Side-chain replacements in a minibinder against a Chlamydiota leucine-rich repeat protein

The target was a leucine-rich repeat domain-containing protein from a Chlamydiota bacterium.

Target sequence: MNINSIIKIWERIQNDYPRLLDYPDFTQLEDETCSAIIEKFDVWTKKNKDNISRLHLDILNLKYLPEAIGNLSKLECLWLGNNQISTLPETLGNLRNLKKLWLGNNPIGTLPENVEKFIKSIEEKD

Starting binder sequence: SREERREEYLEKLFKAALSLYRYANELAVYIDTESEEFKRIEDAIAEVINLYVAVLNGPEFTDELEEEAEEAVEDQEEYVEELEEKLEEAERKQ

Modelled complex:
Amino acid sequence: MNINSIIKIWERIQNDYPRLLDYPDFTQLEDETCSAIIEKFDVWTKKNKDNISRLHLDILNLKYLPEAIGNLSKLECLWLGNNQISTLPETLGNLRNLKKLWLGNNPIGTLPENVEKFIKSIEEKD
Amino acid sequence: SREERREEYLEKLFKAALSLYRYANELAVYIDTESEEFKRIEDAIAEVINLYVAVLNGPEFTDELEEEAEEAVEDQEEYVEELEEKLEEAERKQ
């Protein structure tokens, strides 16, 4: 599990949604344990889930998408282009409102069957 | 040098993309996201990202690509100012 990806994503969310509250001090966050960072992001995404519908995560050098992204149940559009992502978390299937997902220019390999089915269901809705 | 200018334009294009992401998300509250007005914001994002990737990964930073990057930076900086003003006006009317 890559805490650097969580920090990068959290910072991009702050750029896109500067008015949401309780963002951490990112410089201090890097000094915390991996488990603390994971838990804080999990709690934060659950708290703010109703306010995030579009998320641009392009060009972040992401290798992983954290499981907590699945907490953002109101997400309708997710851009993941131009990263280094090879697989996706099973919690992606929790995003029942997702209408658009861009994965271009990622080294996507073999995905879990449930994730593949979920992605296919989004493409068929287009 | 040419490499210094290349890095400068990469930074400017990336900053433009970040600003466009922010204003797209903030203006989505006030603008119908299926409208041509909102589509213009999404098209601008796509243009900036495509050019950023071309400058970053292209085999050569030619004079032609530099001119394209310079024009795009200028256009998008003006557009971002436009979006900022639109957001401020929308917020005042709430």
């Amino acid at each position: 599990m890559n805490i650097n990806s969580i920090i990068k994503i959290w910072e991009r969310i702050q750029n896109d949604y500067p008015r949401l509250l309780d963002y951490p001090d990112f410089t201090q966050l890097e000094d915390e344990t991996c488990s603390a960072i994971i838990e804080k992001f999990d709690v934060w995404t659950k708290k703010n889930k109703d306010n995030i519908s579009r998320l641009h995560l392009d060009i972040l050098n992401l290798k992983y998408l954290p499981e907590a992204i699945g907490n953002l149940s109101k997400l309708e559009c997710l851009w993941l282009g131009n990263n280094q992502i090879s697989t996706l978390p099973e919690t992606l299937g929790n995003l029942r409102n997702l209408k658009k997902l861009w994965l271009g220019n990622n080294p996507i390999g073999t995905l879990p069957e449930n994730v593949e089915k979920f992605i296919k269901s989004i493409e068929e809705k287009d | 040098s040419r490499e210094e200018r290349r890095e400068e334009y990469l930074e400017k294009l990336f900053k433009a993309a970040l600003s466009l992401y922010r204003y797209a998300n903030e203006l989505a509250v006030y603008i119908d996201t299926e409208s041509e007005e909102f589509k213009r914001i999404e098209d601008a994002i796509a243009e900036v990202i495509n050019l950023y990737v071309a400058v970053l990964n292209g085999p050569e930073f030619t004079d032609e690509l530099e001119e394209e990057a310079e024009e795009a930076v200028e256009d998008q900086e003006e557009y971002v100012e436009e979006l900022e003003e639109k957001l401020e006006e929308a917020e005042r009317k709430q």

All structures and binding effects described here were computational predictions, and none was measured experimentally.

1. The variant R22L+E26R+F38E+I49W was predicted to bind far worse than the starting design and was discarded. No reliable pose emerged. In the starting binder, R22 had packed on target N15 and P18, F38 on target R54, and I49 on target I59, while E26 had formed a salt bridge with target R19. Arginine near R19 may have been repelled, or tryptophan may have crowded position 49, but neither explanation was tested alone.

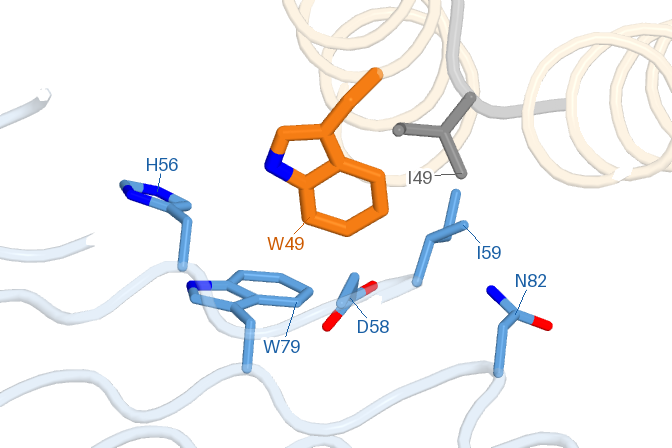
I49W is shown with target H56, D58, I59, W79 and N82, with the old side chain in gray, the new one in orange and target residues in blue. Dashes in these pictures mark polar contacts in a single prediction; the description keeps to bonds found in a majority of the models.

2. After F14E+E26M, the binder was expected to bind more tightly, and it became the best design so far. In the first helix, position 14 stopped packing on target I59, and M26 gave up the salt bridge to target R19 while still resting on P18. Binder R22 gained hydrogen bonding to target N15, including its backbone. Methionine plausibly suited the nonpolar proline ring better than glutamate, although the two replacements were not separated.

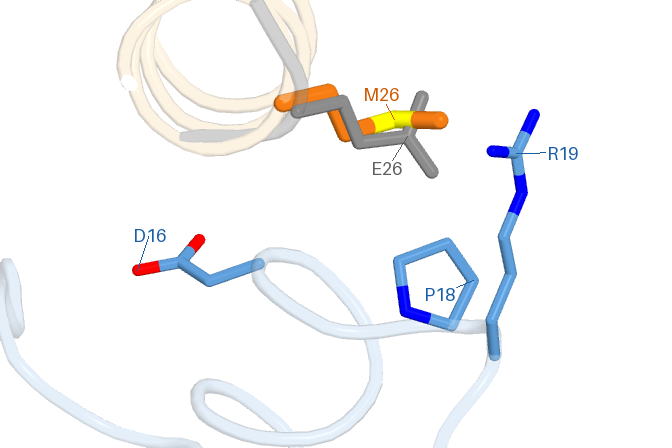
E26M is shown with target D16, P18 and R19.

3. Against the target, N25T+I49N+V53G performed better in the predictions than the best design so far, and all three replacements were carried forward. T25 lost the asparagine's hydrogen bond to target D16 but packed on D16, Y17 and R54. In the second helix, N49 exchanged packing on target I59 for a hydrogen bond to D58 and a backbone hydrogen bond with N82. G53 only grazed target N82, on which valine had packed.

Elsewhere, binder E14, E42 and I45 gained contact with target I59, K100 and W79, respectively, while binder L18 left target N15 and binder Y21 lost its hydrogen bond to target D58. An amide suited the acidic D58, and glycine may have let the helix settle closer, but the gain belonged to the set.

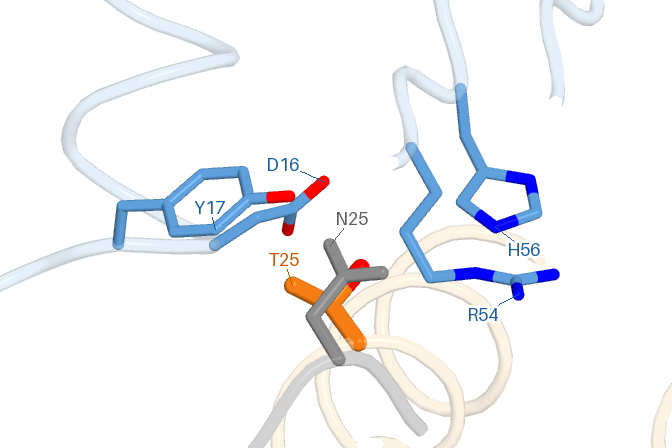
N25T is shown with target D16, Y17, R54 and H56.

4. With N57Q+Y79F+L83A, the binder was predicted to hold the target more loosely, and the variant was dropped. Position 57 only brushed target N105 with either side chain, and positions 79 and 83, in the third helix, had no lasting target contact. Binder M26 nevertheless lost its packing on target P18, which suggested an indirect effect, perhaps through the packing of the binder's own helices.

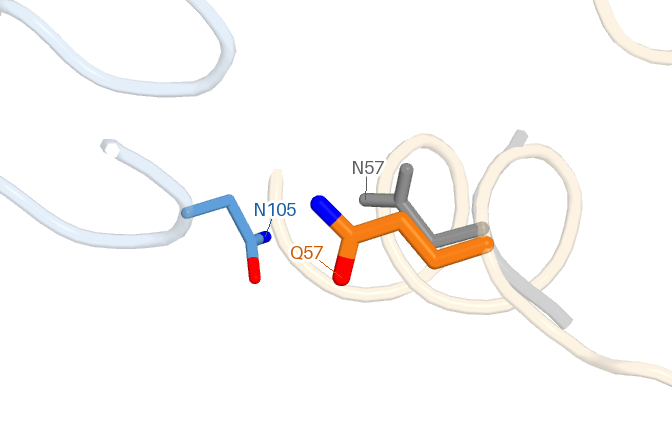
N57Q is shown with target N105.

5. For E14Y+L18T+A24S+A72V, predicted binding improved, making this the best design so far. Y14 kept the packing on target I59 and added a hydrogen bond to target R12, as befitted a nonpolar ring carrying a hydroxyl. T18 and S24 touched the target only lightly, and V72 had no steady contact. Binder I45 shifted from target W79 to H56, and binder E42 lost its salt bridge to target K100. Tyrosine made the most visible addition, but this did not establish it as the cause.

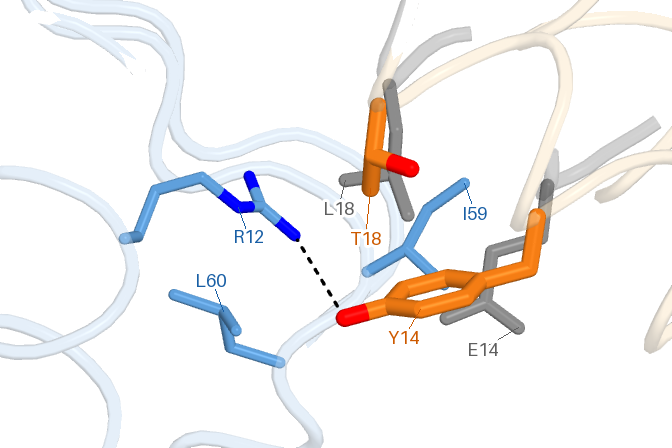
E14Y and L18T are shown with target R12, I59 and L60.

6. After Y14K+T18L+T25N+G53V, the binder was expected to bind much more loosely, and the variant was rejected. K14 held neither target R12 nor I59. The restored L18, N25 and V53 made contacts with target N15, D16 and N82, respectively, much as they had earlier, and binder R22 and M26 also gained contacts. However, binder N49 lost its hydrogen bonds with target D58 and N82, and binder Y21 stopped packing on D58. Valine may have pushed the second helix away, and lysine may have been unwelcome near R12.

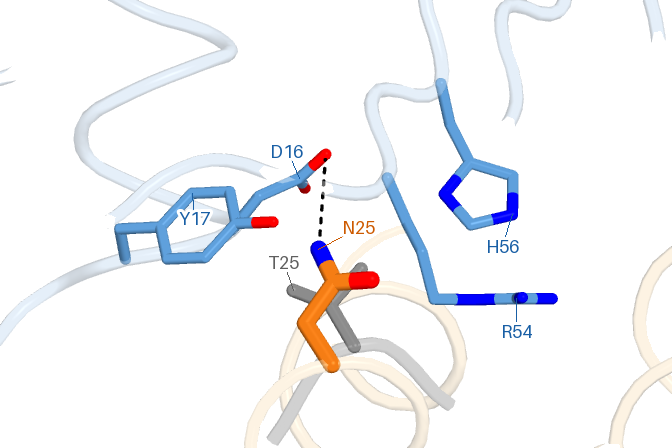
T25N is shown with target D16, Y17, R54 and H56.

7. The Y14E+L83A+K93A form performed worse in the predictions than the best design so far and was not kept. E14 still packed on target I59 but lacked the hydrogen bond to R12, while binder E42 regained its salt bridge to target K100. Positions 83 and 93 made no steady target contact. L83A had now appeared in two weakened variants, raising the possibility that the leucine supported the binder's fold.

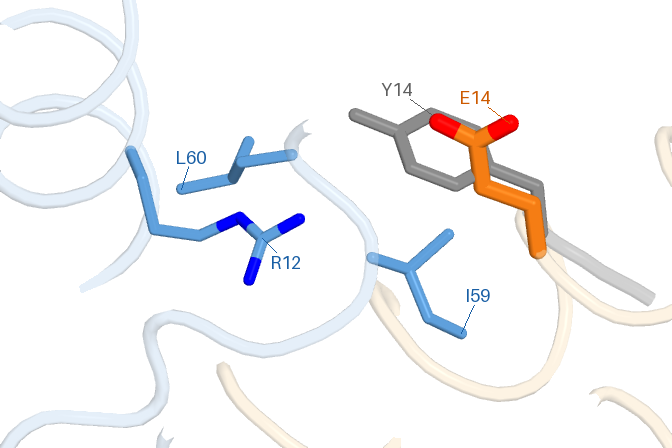
Y14E is shown with target R12, I59 and L60.

8. With T25N+M26E, the binder was predicted to grip the target far more loosely, so both reversions were discarded. N25 hydrogen-bonded to target D16 but lost the threonine's packing on D16 and Y17. E26 left target P18 and only skimmed R19, without restoring the original salt bridge. A new backbone hydrogen bond between binder T18 and target N15 did not compensate. This stretch of the target appeared to favor close packing over added polar groups.

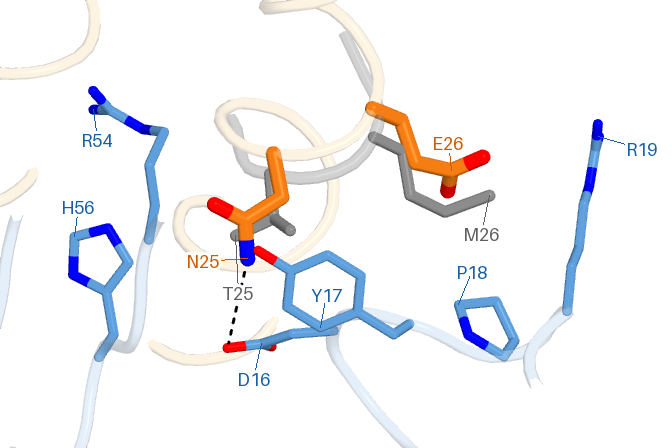
T25N and M26E are shown with target D16, Y17, P18, R19, R54 and H56.

9. For T25Q+F38Y+E42L, predicted binding deteriorated sharply, and the variant was set aside. Q25 and Y38 kept their packing and added hydrogen bonds to target Y17 and R54, respectively. L42 packed on target W79, but the glutamate's salt bridge to R54 was gone. Removing the counter-charge from that arginine was one plausible cause. Another was that the longer glutamine fitted less well than the compact threonine.

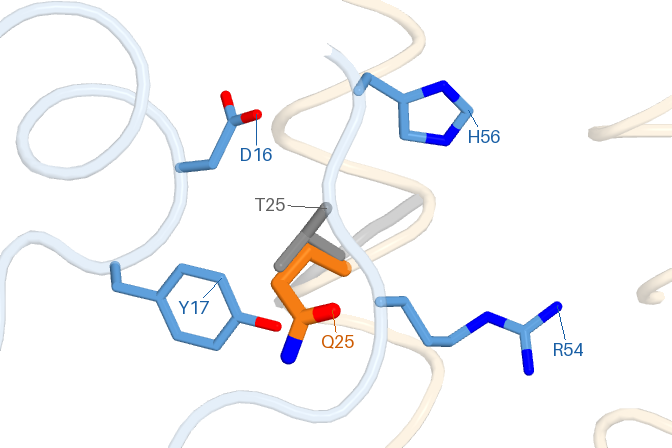
T25Q is shown with target D16, Y17, R54 and H56.

10. After V29E+D75K, the binder was expected to bind about as before, and neither replacement was adopted. E29 formed a salt bridge with target R19, where valine had made no steady contact, and position 75 stayed off the interface. The new charge pair may have added little because binder E91 already paired with R19.

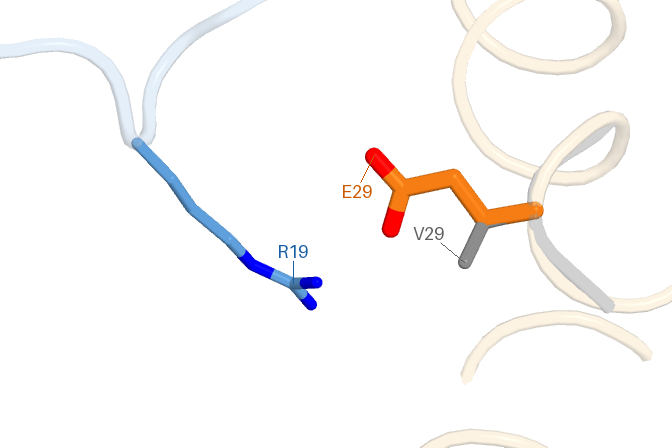
V29E is shown with target R19.

11. The Y14S+R22E+I45D form fared far worse in the predictions than the best design so far and was rejected. It could not be placed on the target with confidence. Previously, Y14 had contacted target R12 and I59, R22 had made a backbone hydrogen bond with target D16, and I45 had packed on target H56. Serine offered little surface for packing, and the new acids may have been repelled by target D16 and D58, but their separate effects were unknown.

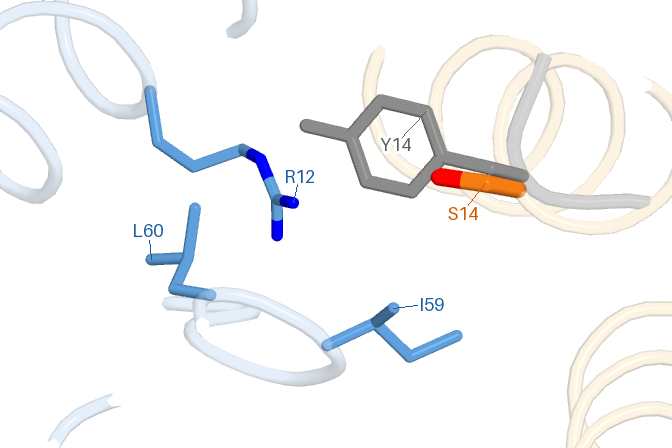
Y14S is shown with target R12, I59 and L60, with the variant superimposed on the earlier design's pose.

12. With Y14E+D32P, the binder was predicted to bind much like the best design so far, which was retained. E14 packed on target I59 without the hydrogen bond to R12, and position 32, in a binder loop, had no steady target contact. The tyrosine's hydrogen bond therefore seemed dispensable, which shifted suspicion in variant 7 toward the third-helix replacements.

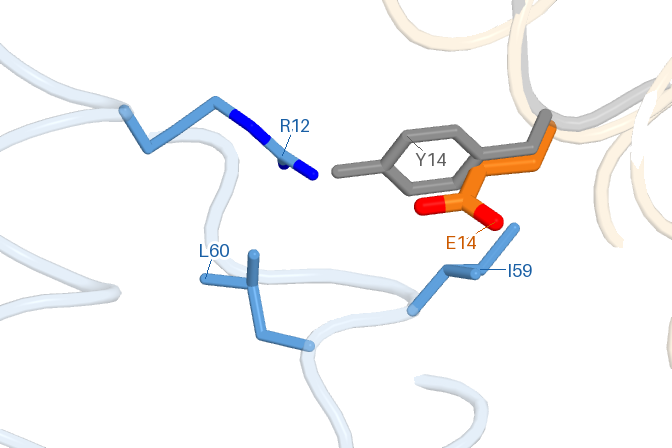
Y14E is shown with target R12, I59 and L60.

13. For D32P+G58A, predicted binding held steady, and the variant was not carried forward. Both positions lay in binder loops and had no lasting target contact before or after. Proline and alanine restrict the backbone more than the residues they replaced, but any stiffening brought no evident benefit.

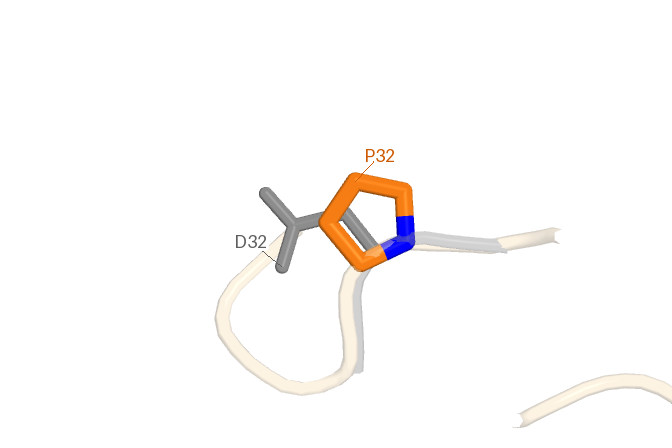
D32P is shown with no target residue close enough to be drawn.

14. After Y14E+E70Q+Y79F, the binder was expected to bind roughly as before, and the best design so far stood. Glutamate again kept contact with target I59, presumably through its methylene groups, while the bond to target R12 was lost. Binder positions 70 and 79 remained off the interface. Y79F thus became a less likely cause of the decline in variant 4.

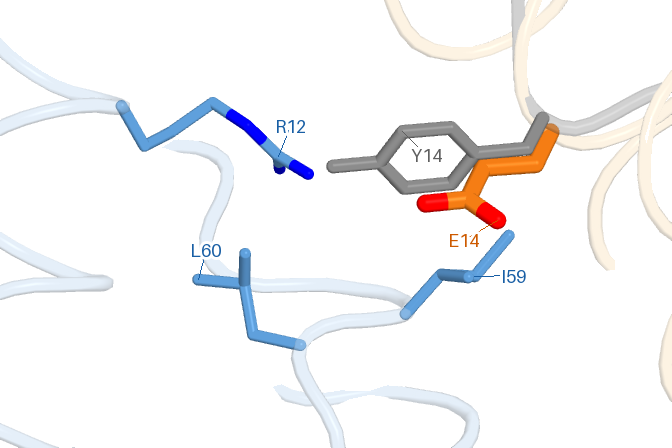
Y14E is shown with target R12, I59 and L60.

15. The N57Q+E78K form performed on a par with the best design so far in the predictions and was not adopted. The longer Q57 reached target N105 and packed on it, binder E42 regained its salt bridge to target K100, and K78 made no steady contact. These additions brought no net gain. With N57Q and Y79F each tolerated in other combinations, L83A was the likeliest liability in variant 4, although it was never tested alone.

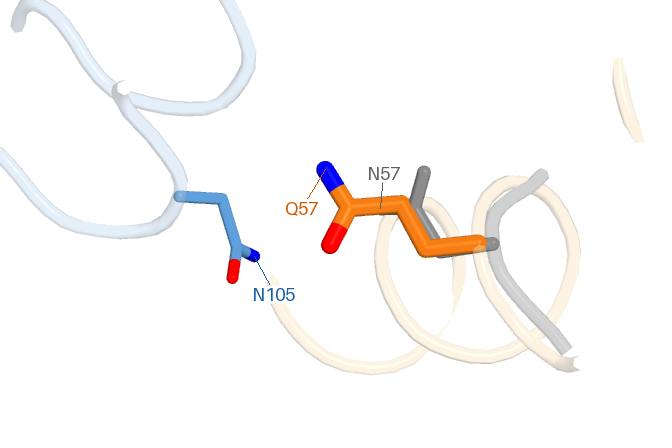
N57Q is shown with target N105.

16. With E4A+Y14E+Q76N, the binder was predicted to hold the target about equally well, and the replacements were not kept. Binder positions 4 and 76 did not engage the target in either form. E14 once more preserved the packing on target I59, which may have mattered more than the lost hydrogen bond to R12.

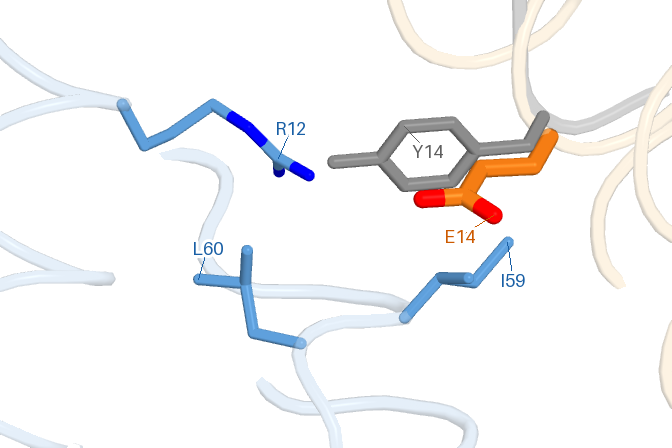
Y14E is shown with target R12, I59 and L60.

17. For Y23I+D75K, predicted binding was essentially unchanged, and the best design so far remained in place. Neither position had a steady target contact before or after. Although position 23 followed the contacting R22 in the first helix, the turn of the helix presumably directed its side chain away from the target.

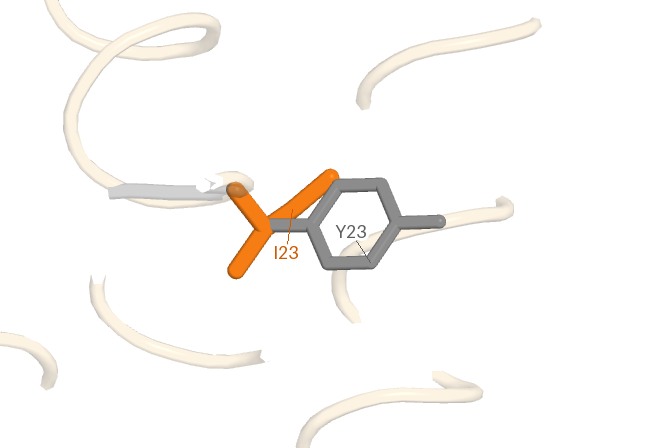
Y23I is shown with no target residue close enough to be drawn.

18. After E7Q+Y14E+E81K, the binder was expected to bind much as before, and the variant was not taken up. E14 again packed on target I59 without bonding to R12. Binder positions 7 and 81 lay off the interface, which probably explained why removing one charge and reversing another made little difference.

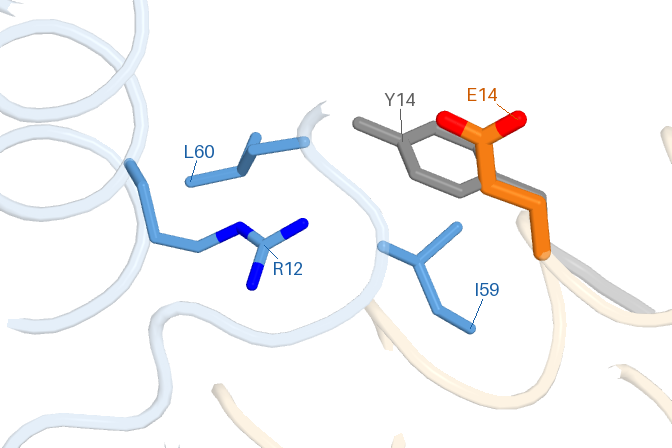
Y14E is shown with target R12, I59 and L60.

The best design overall was variant 5, which differed from the start by F14Y+L18T+A24S+N25T+E26M+I49N+V53G+A72V. It was predicted to bind far better than the starting binder, with a confidently modelled interface.

Final binder sequence: SREERREEYLEKLYKAATSLYRYSTMLAVYIDTESEEFKRIEDAIAEVNNLYGAVLNGPEFTDELEEEAEEVVEDQEEYVEELEEKLEEAERKQ

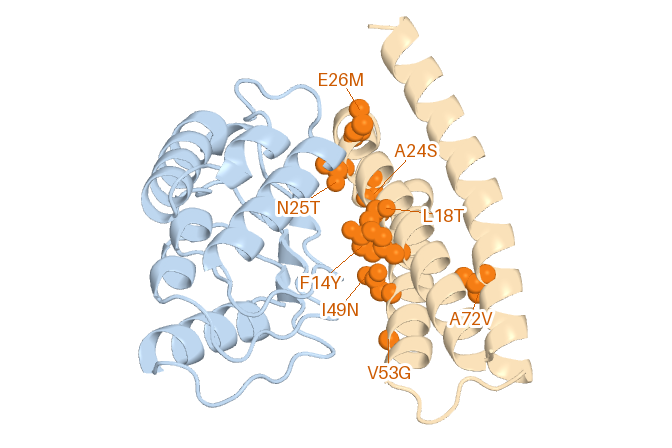
The final complex is shown with the target in pale blue, the binder in pale orange and the side chains that differ from the start as orange spheres.

Because the replacements were made in groups, the preferences drawn from them remained inferences. Along the first helix, the predictions favored a compact threonine at 25 against target D16 and Y17, and a nonpolar methionine at 26 against P18. Binder Y21 packed on target R12, H56 and D58, and binder R22 made a backbone hydrogen bond with D16. Position 14 accepted tyrosine or glutamate, both able to pack on target I59.

Along the second helix, the predictions favored phenylalanine at 38 and an acid at 42 beside target R54, a nonpolar residue at 45 against H56, and asparagine at 49 beside D58 and N82, together with glycine at 53. The unchanged binder residues Y52 and E91 completed the interface at target I59 and R19.

The predictions argued against combinations that placed asparagine or glutamine at 25, lysine or serine at 14, a charge at 26, acids at 22, 38 or 45, or bulk at 49 or 53. They also disfavored those that removed the acid at 42 or shortened L83. Extra contacts with target R19, K100 or N105 brought no clear predicted gain, so preserving the central packing and its few well-placed polar partners appeared more useful than adding contacts around it.